# Reshaping a nanobody against Helicobacter TsaB

The surface this nanobody covers is a stretch of strand, the loop running out of it, a neighbouring helix and a proline from a separate loop. It belongs to TsaB from an unclassified Helicobacter, a protein required for forming threonylcarbamoyladenosine in tRNA. Every structure and every effect on binding described here is computed, not measured in a laboratory.

Target sequence: MNTQQHKCDICLISVSSPILLGIYIDNKLIKKFESIGKTSDILPQLFSEVMNEYCINRVFYANGPGNFSALKLTHIFLQTLSIINNIELFCVDSFYFTKDDFIEAYGRIHFLKENNDIKTIKLESKQNAVFKLPFVLDATRFSNSCFPLYILPATIGV

Starting nanobody: QVQLQESGGGLVQAGDSLRLSCAASGRSISDYLVGWFRQAPGKEREFVAASGSEPEYADSVKGRFTISRNNAKNTVYLQMNSLKPEDTAVYYCVAATIVADIRDIGRSSDAYWGQGTQVTVSS

This is the structural model for those sequences.
């Protein structure tokens, strides 16, 4: 028997470790999850847990910049979920979810957002961004045209 | 599944420091969120510290206790400075892969607990 439960919206930040997922009802954060496991293992587990209790209506997520493998895996997972479960996807860049100026790319290379442009810069030392889920979900801050935001350097593997 | 074993407890005097260790086996601790709880005689088990996107601490230990980990050694640590008699308790290490609230890591459906180590702080 397929039991319909409360409809919810999801906010997902999985551009790096940790992965953060928030459950929203009436645009307010009611429950959140955090994991430092691998994206490929964690995303199916998280969404399975959510879908045992809730019917997901919309997913709002960070489409980058971030770890290229995490962005790719997130994109593939959400696109598949969207098609199978008729879920709408919305996205915004990773800087929306942090107060920090720099997001680590790798080594001393970091992402920086200036004047709505995202670029790379090399810093003297590694800096880590702290991401946070919003308490109130404001859909007007998100786009419905969602592709992974792959920013230079496009170095394959390390 | 992961197994956890605490060590480093003992009898100390007020103002002393101790470092607790939590050795993990069976799985790599690098895939887990980790925390420490404590239980004083006759009281409920209470949150002490946990690692998440940022370390979190109970108000009673902020500034005195530090949680850390060494993934290469598969070990989690709790550095306890400026110990007080009210810190006397059995200290437990906990690990989980997915956590609803990091302060509630011990209530995760897949939480793994250690056996505990006694810390006694005399005046």

Residues are numbered sequentially along each chain, not by an antibody scheme. On the target, the strand presents K32, F33, E34 and S35, and the loop continues through I36, G37 and K38. The helix contributes I42, Q45, L46 and E49, and the proline is P18.

Each mutant is built on the best design so far, the incumbent, and compared with it. The first incumbent is the starting nanobody, which has no reliably predicted position on the target.

## 1. G52W and T97A

The mutant carrying G52W in CDR2 and T97A in CDR3 is predicted to perform worse than the incumbent. One substitution puts a bulky ring where there is no side chain, and the other removes a hydroxyl. Neither design is placed reliably, so contacts cannot explain the loss. Both substitutions are dropped.

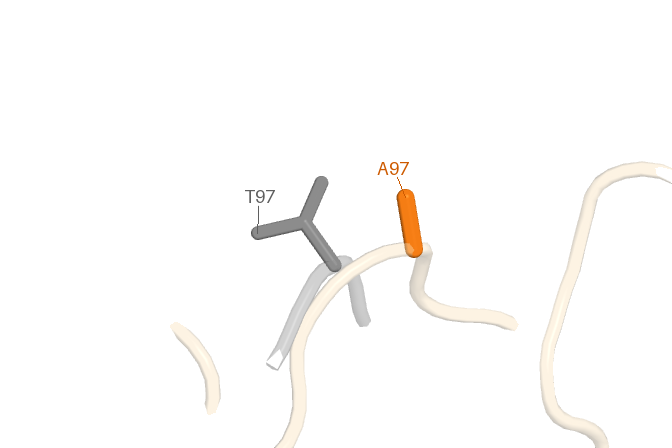
T97A is shown with the old side chain gray and the new one orange; target residues, blue in close-ups, are too distant to appear here. The close-ups each come from a single predicted structure, whose polar contacts are dashed; the text goes by what most predictions agree on, which may be fewer bonds.

## 2. S53G and I102L

The sequence containing S53G in CDR2 and I102L in CDR3 is expected to bind about as tightly as the incumbent. Glycine frees the backbone, while leucine rearranges a hydrophobic side chain without changing its size. The binding geometry remains uncertain, and the starting design stays.

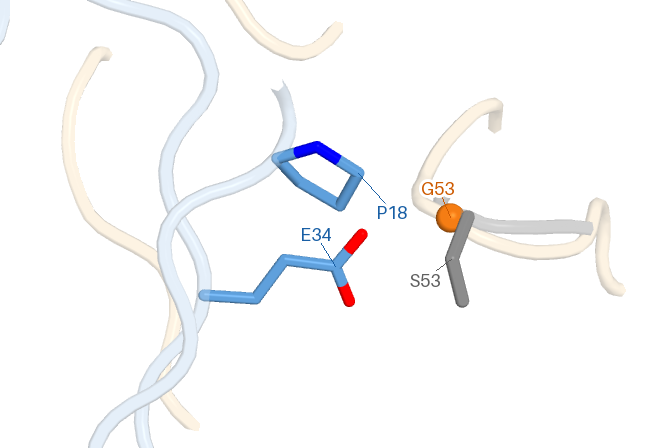
S53G is shown with target P18 and E34.

## 3. A100I

Introduced into CDR3, A100I compromises the predicted affinity. Isoleucine offers more hydrophobic surface than alanine but also needs more room. Without a trustworthy complex, there is no telling whether crowding is the cause. Alanine is kept.

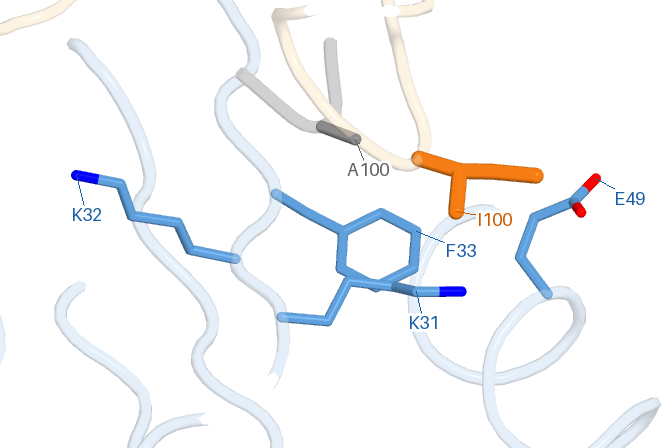
A100I is shown with target K31, K32, F33 and E49.

## 4. S53L

Against the target, the S53L mutant is computed to perform worse than the incumbent. A small hydrogen-bonding side chain in CDR2 becomes a larger, greasy one. Since the mutant with glycine here holds level, bulk may be the difficulty, though the placement is too uncertain to confirm it. Serine remains.

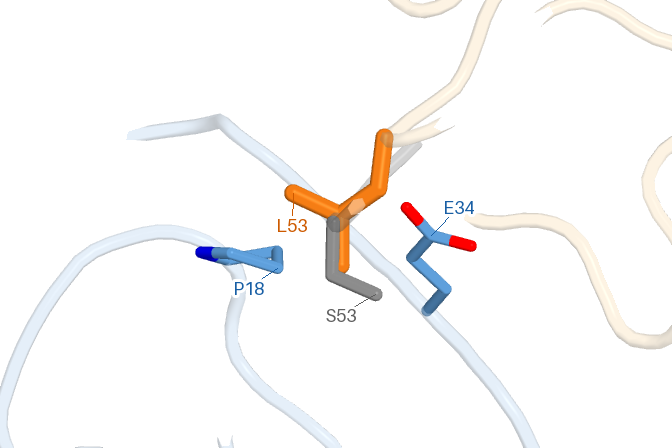
S53L is shown with target P18 and E34.

## 5. D31P and V99L

With D31P in CDR1 and V99L in CDR3, the nanobody is predicted to bind more loosely. Proline removes a charge and restricts the backbone, while leucine lengthens a hydrophobic side chain. Again there are no dependable contacts to interpret, and the pair is discarded.

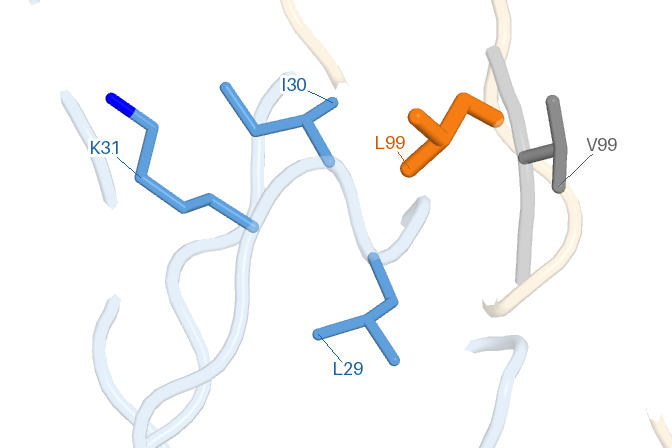
V99L is shown with target L29, I30 and K31, with the old binder laid onto the new pose.

## 6. Y32I and P55T

Together, Y32I in CDR1 and P55T in CDR2 greatly improve the predicted affinity. The nanobody now takes up a credible position on the target, yet its I32 only grazes target I36, and its T55 makes no consistent contact.

Such sparse contacts do not explain so large a gain. Replacing an aromatic ring and a rigid proline may let the loops adopt a better-fitting shape, but neither substitution can be credited alone. This mutant becomes the incumbent.

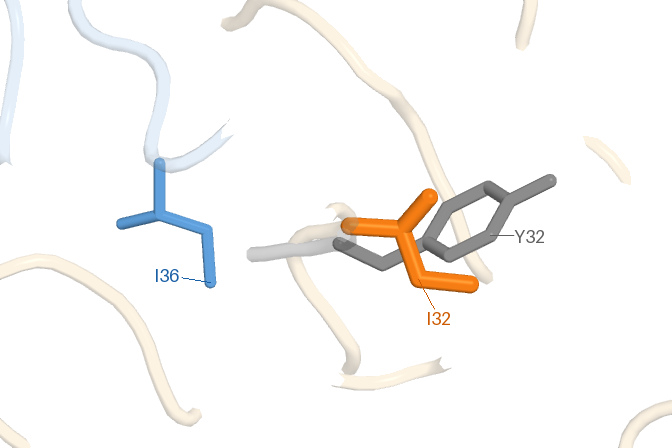
Y32I is shown with target I36.

## 7. L33Y

The L33Y mutant is predicted to perform better than the incumbent. Leucine at this CDR1 position rests against target E34 and I36. Tyrosine keeps that packing, extends it to S35, and forms hydrogen bonds with E34 and the backbone of S35.

A flat ring tipped with a hydroxyl appears well suited to a patch that mixes hydrophobic and polar groups. The gain comes even though binder I98 loses touch with target I42, and L33Y is carried forward.

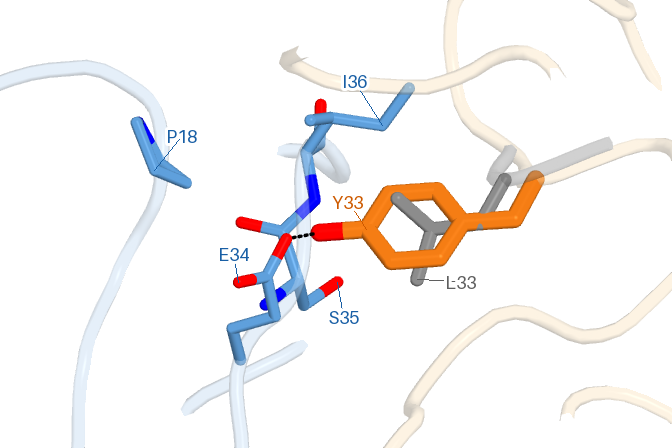
L33Y is shown with target P18, E34, S35 and I36.

## 8. D31L and Y33F

The sequence containing D31L and Y33F, both in CDR1, binds with roughly unchanged tightness in the prediction. Binder position 31 exchanges a salt bridge to target K38 for packing against G37 and K38. Phenylalanine still lies against target E34, S35 and I36 but lacks the tyrosine's hydrogen bonds. Elsewhere, binder I98 regains target I42.

A level result can mean that the substitutions are each neutral or that they cancel. The incumbent keeps D31 and Y33.

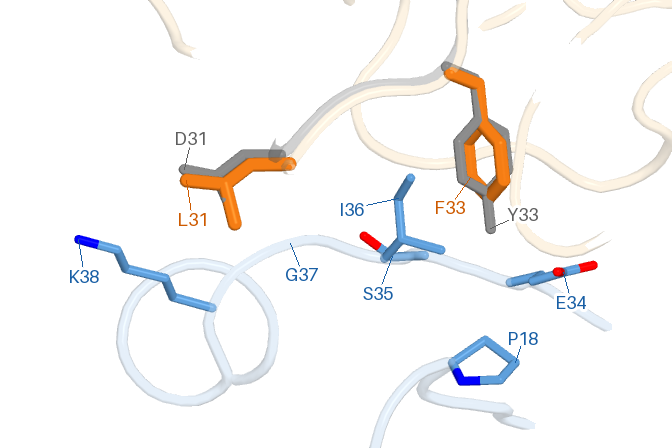
Y33F and D31L are shown with target P18 and E34 through K38.

## 9. R27H

Introduced into CDR1, R27H leaves the modelled affinity essentially conserved. Arginine only brushes target D41, and histidine finds no lasting partner. This suggests a peripheral position where the positive charge contributes little. The incumbent is unchanged.

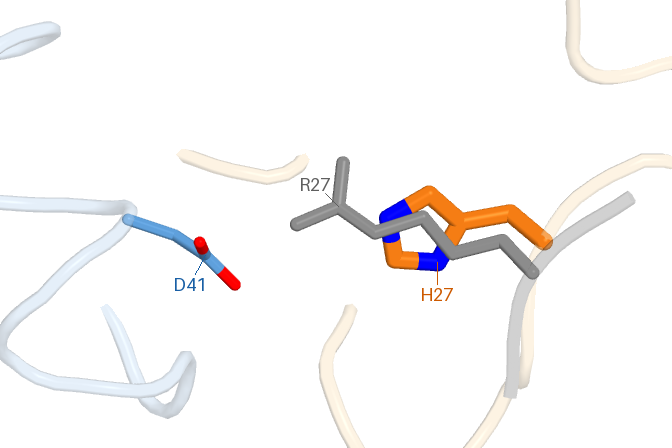
R27H is shown with target D41.

## 10. D31L and T97G

The mutant combining D31L and T97G is computed to outperform the incumbent. Leucine again trades the salt bridge with target K38 for packing against G37 and K38. In CDR3, glycine gives up threonine's hydrogen bond to target Q45 but preserves the backbone hydrogen bond to S35.

Losing polar contacts need not be costly, because exposed ones compete with water, and lysine's long hydrocarbon stem offers leucine a surface to lean on. Glycine may also let CDR3 settle more comfortably. The contributions cannot be separated, and both substitutions enter the new incumbent.

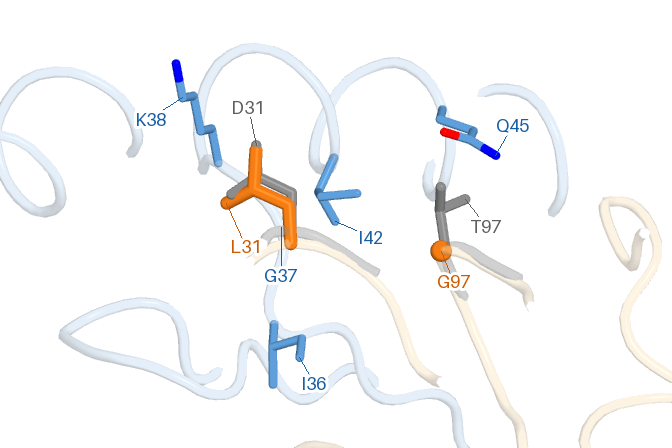
T97G and D31L are shown with target I36, G37, K38, I42 and Q45.

## 11. Y33F

With Y33F alone, the nanobody is expected to bind more loosely. The ring still covers target E34, S35 and I36, but the hydrogen bonds to E34 and the S35 backbone disappear. Packing also lapses between binder S53 and target P18, and between binder V99 and target E34.

This mutant isolates the hydroxyl, which seems to help seat the neighbouring loops as well as its own ring. It also hints that D31L offsets a cost of Y33F in mutant 8, although the backgrounds differ. Tyrosine stays.

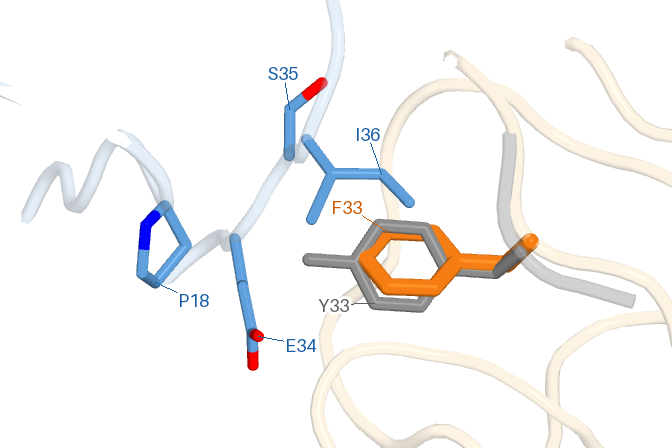
Y33F is shown with target P18, E34, S35 and I36.

## 12. I98L

Placed in CDR3, I98L lowers the predicted affinity. Isoleucine nestles between target F33 on the strand and I42, Q45 and L46 on the helix. Leucine retains these partners except I42. Because the side chains are isomers, the loss points to shape: branching close to the backbone probably fills this largely hydrophobic patch better. I98 is retained.

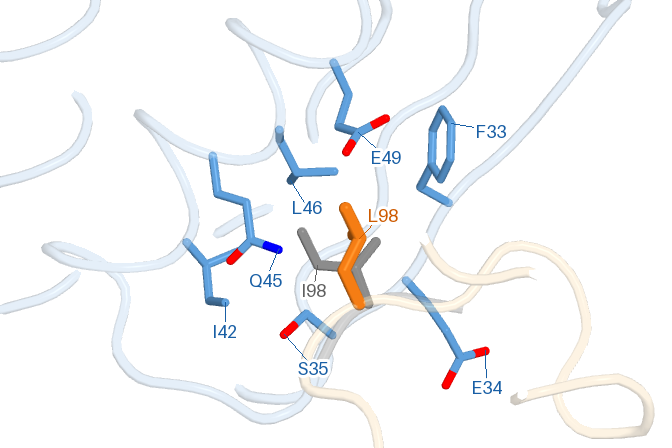
I98L is shown with target residues including F33, I42, Q45 and L46.

## 13. L31V and Y33A

The mutant with L31V and Y33A is predicted to perform far worse than the incumbent. Valine forms a backbone-to-backbone hydrogen bond with target G37 but loses leucine's packing against G37 and K38. Alanine gives up tyrosine's packing and hydrogen bonds, leaving only a faint touch on target I36.

Removing the ring is a plausible source of much of the damage, though the shorter residue at binder position 31 may share the blame. Neither is kept.

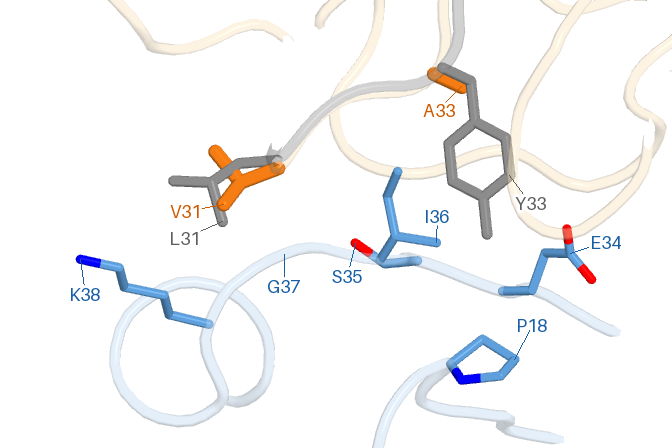
Y33A and L31V are shown with target P18 and E34 through K38.

## 14. L31Q and G52L

The sequence containing L31Q and G52L is modelled to bind much more loosely. Polar glutamine merely skims target I36 and G37, where leucine sits against G37 and K38. In CDR2, the new L52 meets target E34, and binder S53 gains a backbone hydrogen bond to that residue. However, binder S53 no longer packs against target P18, nor binder V99 against target E34.

New contacts evidently do not guarantee a better design. Poorer CDR1 packing, a displaced CDR2 or both could be responsible, and the incumbent stands.

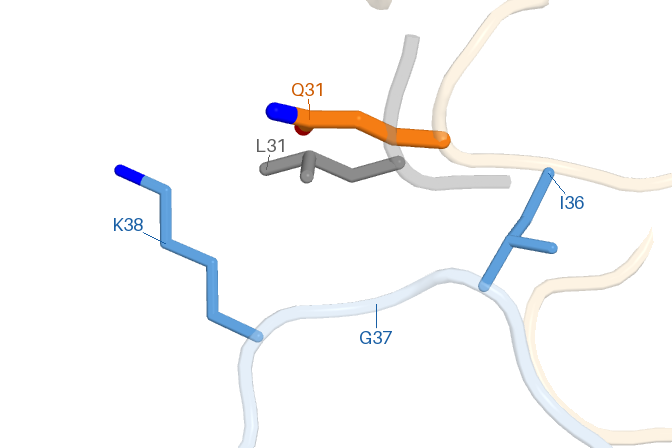
L31Q is shown with target I36, G37 and K38.

## 15. Y33F and S109K

Introduced together, Y33F and S109K compromise the computed affinity. Phenylalanine again keeps the ring's packing without its hydrogen bonds, and binder V99 stops packing against target E34. In CDR3, lysine replaces serine's hydrogen bond to target E49 with packing and a salt bridge.

The charges are complementary, but any benefit appears too small to make up for Y33F, which is unfavorable by itself. The worth of S109K alone is unknown, and both are dropped.

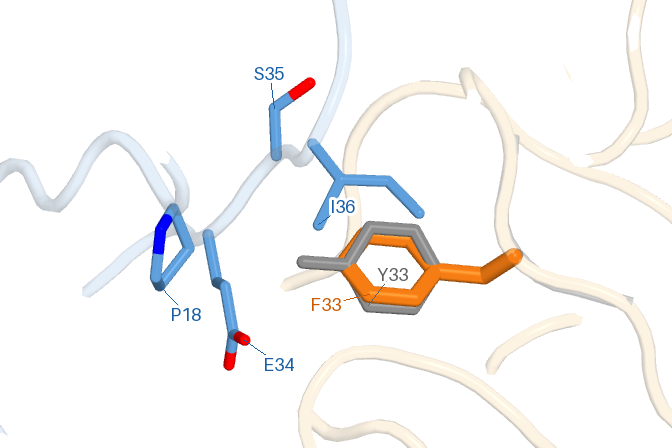
Y33F is shown with target P18, E34, S35 and I36.

## 16. Y33N

Against the target, the Y33N mutant is predicted to perform far worse than the incumbent. Asparagine can form hydrogen bonds in principle, yet here it scarcely reaches target E34 and I36 and reproduces none of tyrosine's bonds. Polarity seems useful at this position only when the side chain is long enough to deliver it. The incumbent keeps Y33.

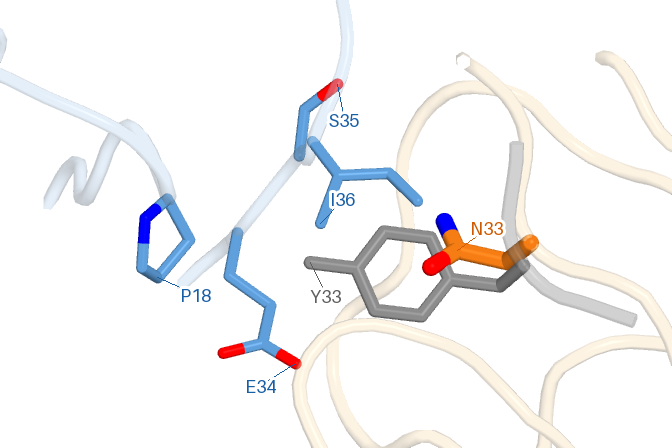
Y33N is shown with target P18, E34, S35 and I36.

## The resulting nanobody

The best design overall is mutant 10, which carries D31L, Y32I, L33Y, P55T and T97G. It is predicted to perform far better than the starting nanobody, and its interface is modelled with confidence.

Final sequence: QVQLQESGGGLVQAGDSLRLSCAASGRSISLIYVGWFRQAPGKEREFVAASGSETEYADSVKGRFTISRNNAKNTVYLQMNSLKPEDTAVYYCVAAGIVADIRDIGRSSDAYWGQGTQVTVSS

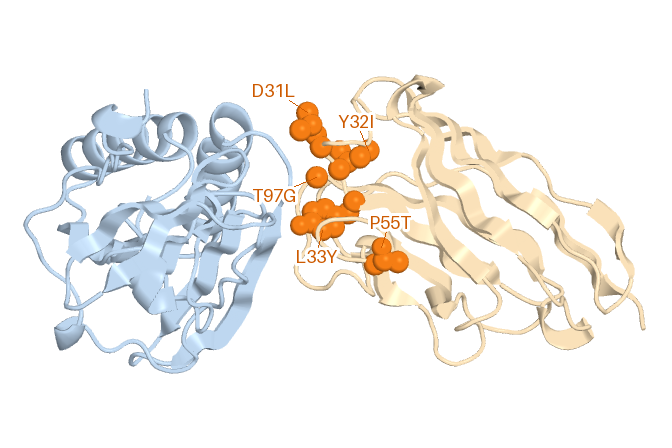
The whole final complex is shown with the target pale blue, the binder pale orange and the side chains that differ from the start as orange spheres.

## What this target wants from a binder

The predictions most clearly favor tyrosine at binder position 33, with its ring against target E34, S35 and I36 and its hydroxyl available for hydrogen bonding. Leucine and phenylalanine do less well, and asparagine far less well. At binder position 98 they favor isoleucine over leucine, spanning target F33 and the helix around I42 and L46.

Other preferences rest on paired substitutions. Binder L31, lying against target G37 and K38, is favored together with G97, whose backbone bonds to target S35. Binder I32 and T55 are strongly favored as a pair despite little direct contact.

Smaller residues complete the modelled interface. Binder S53 rests on target P18 and hydrogen bonds to E34, while binder V99 pairs its backbone with that of E34. Binder A100 lies against target F33, and binder S109 hydrogen bonds to target E49.

The predictions argue against shrinking binder Y33 or removing its hydroxyl, even alongside a new salt bridge elsewhere. More tentatively, they discourage a shorter or polar replacement for binder L31 and added bulk at binder positions 52, 53 and 100, where the evidence comes from paired substitutions or uncertain structures.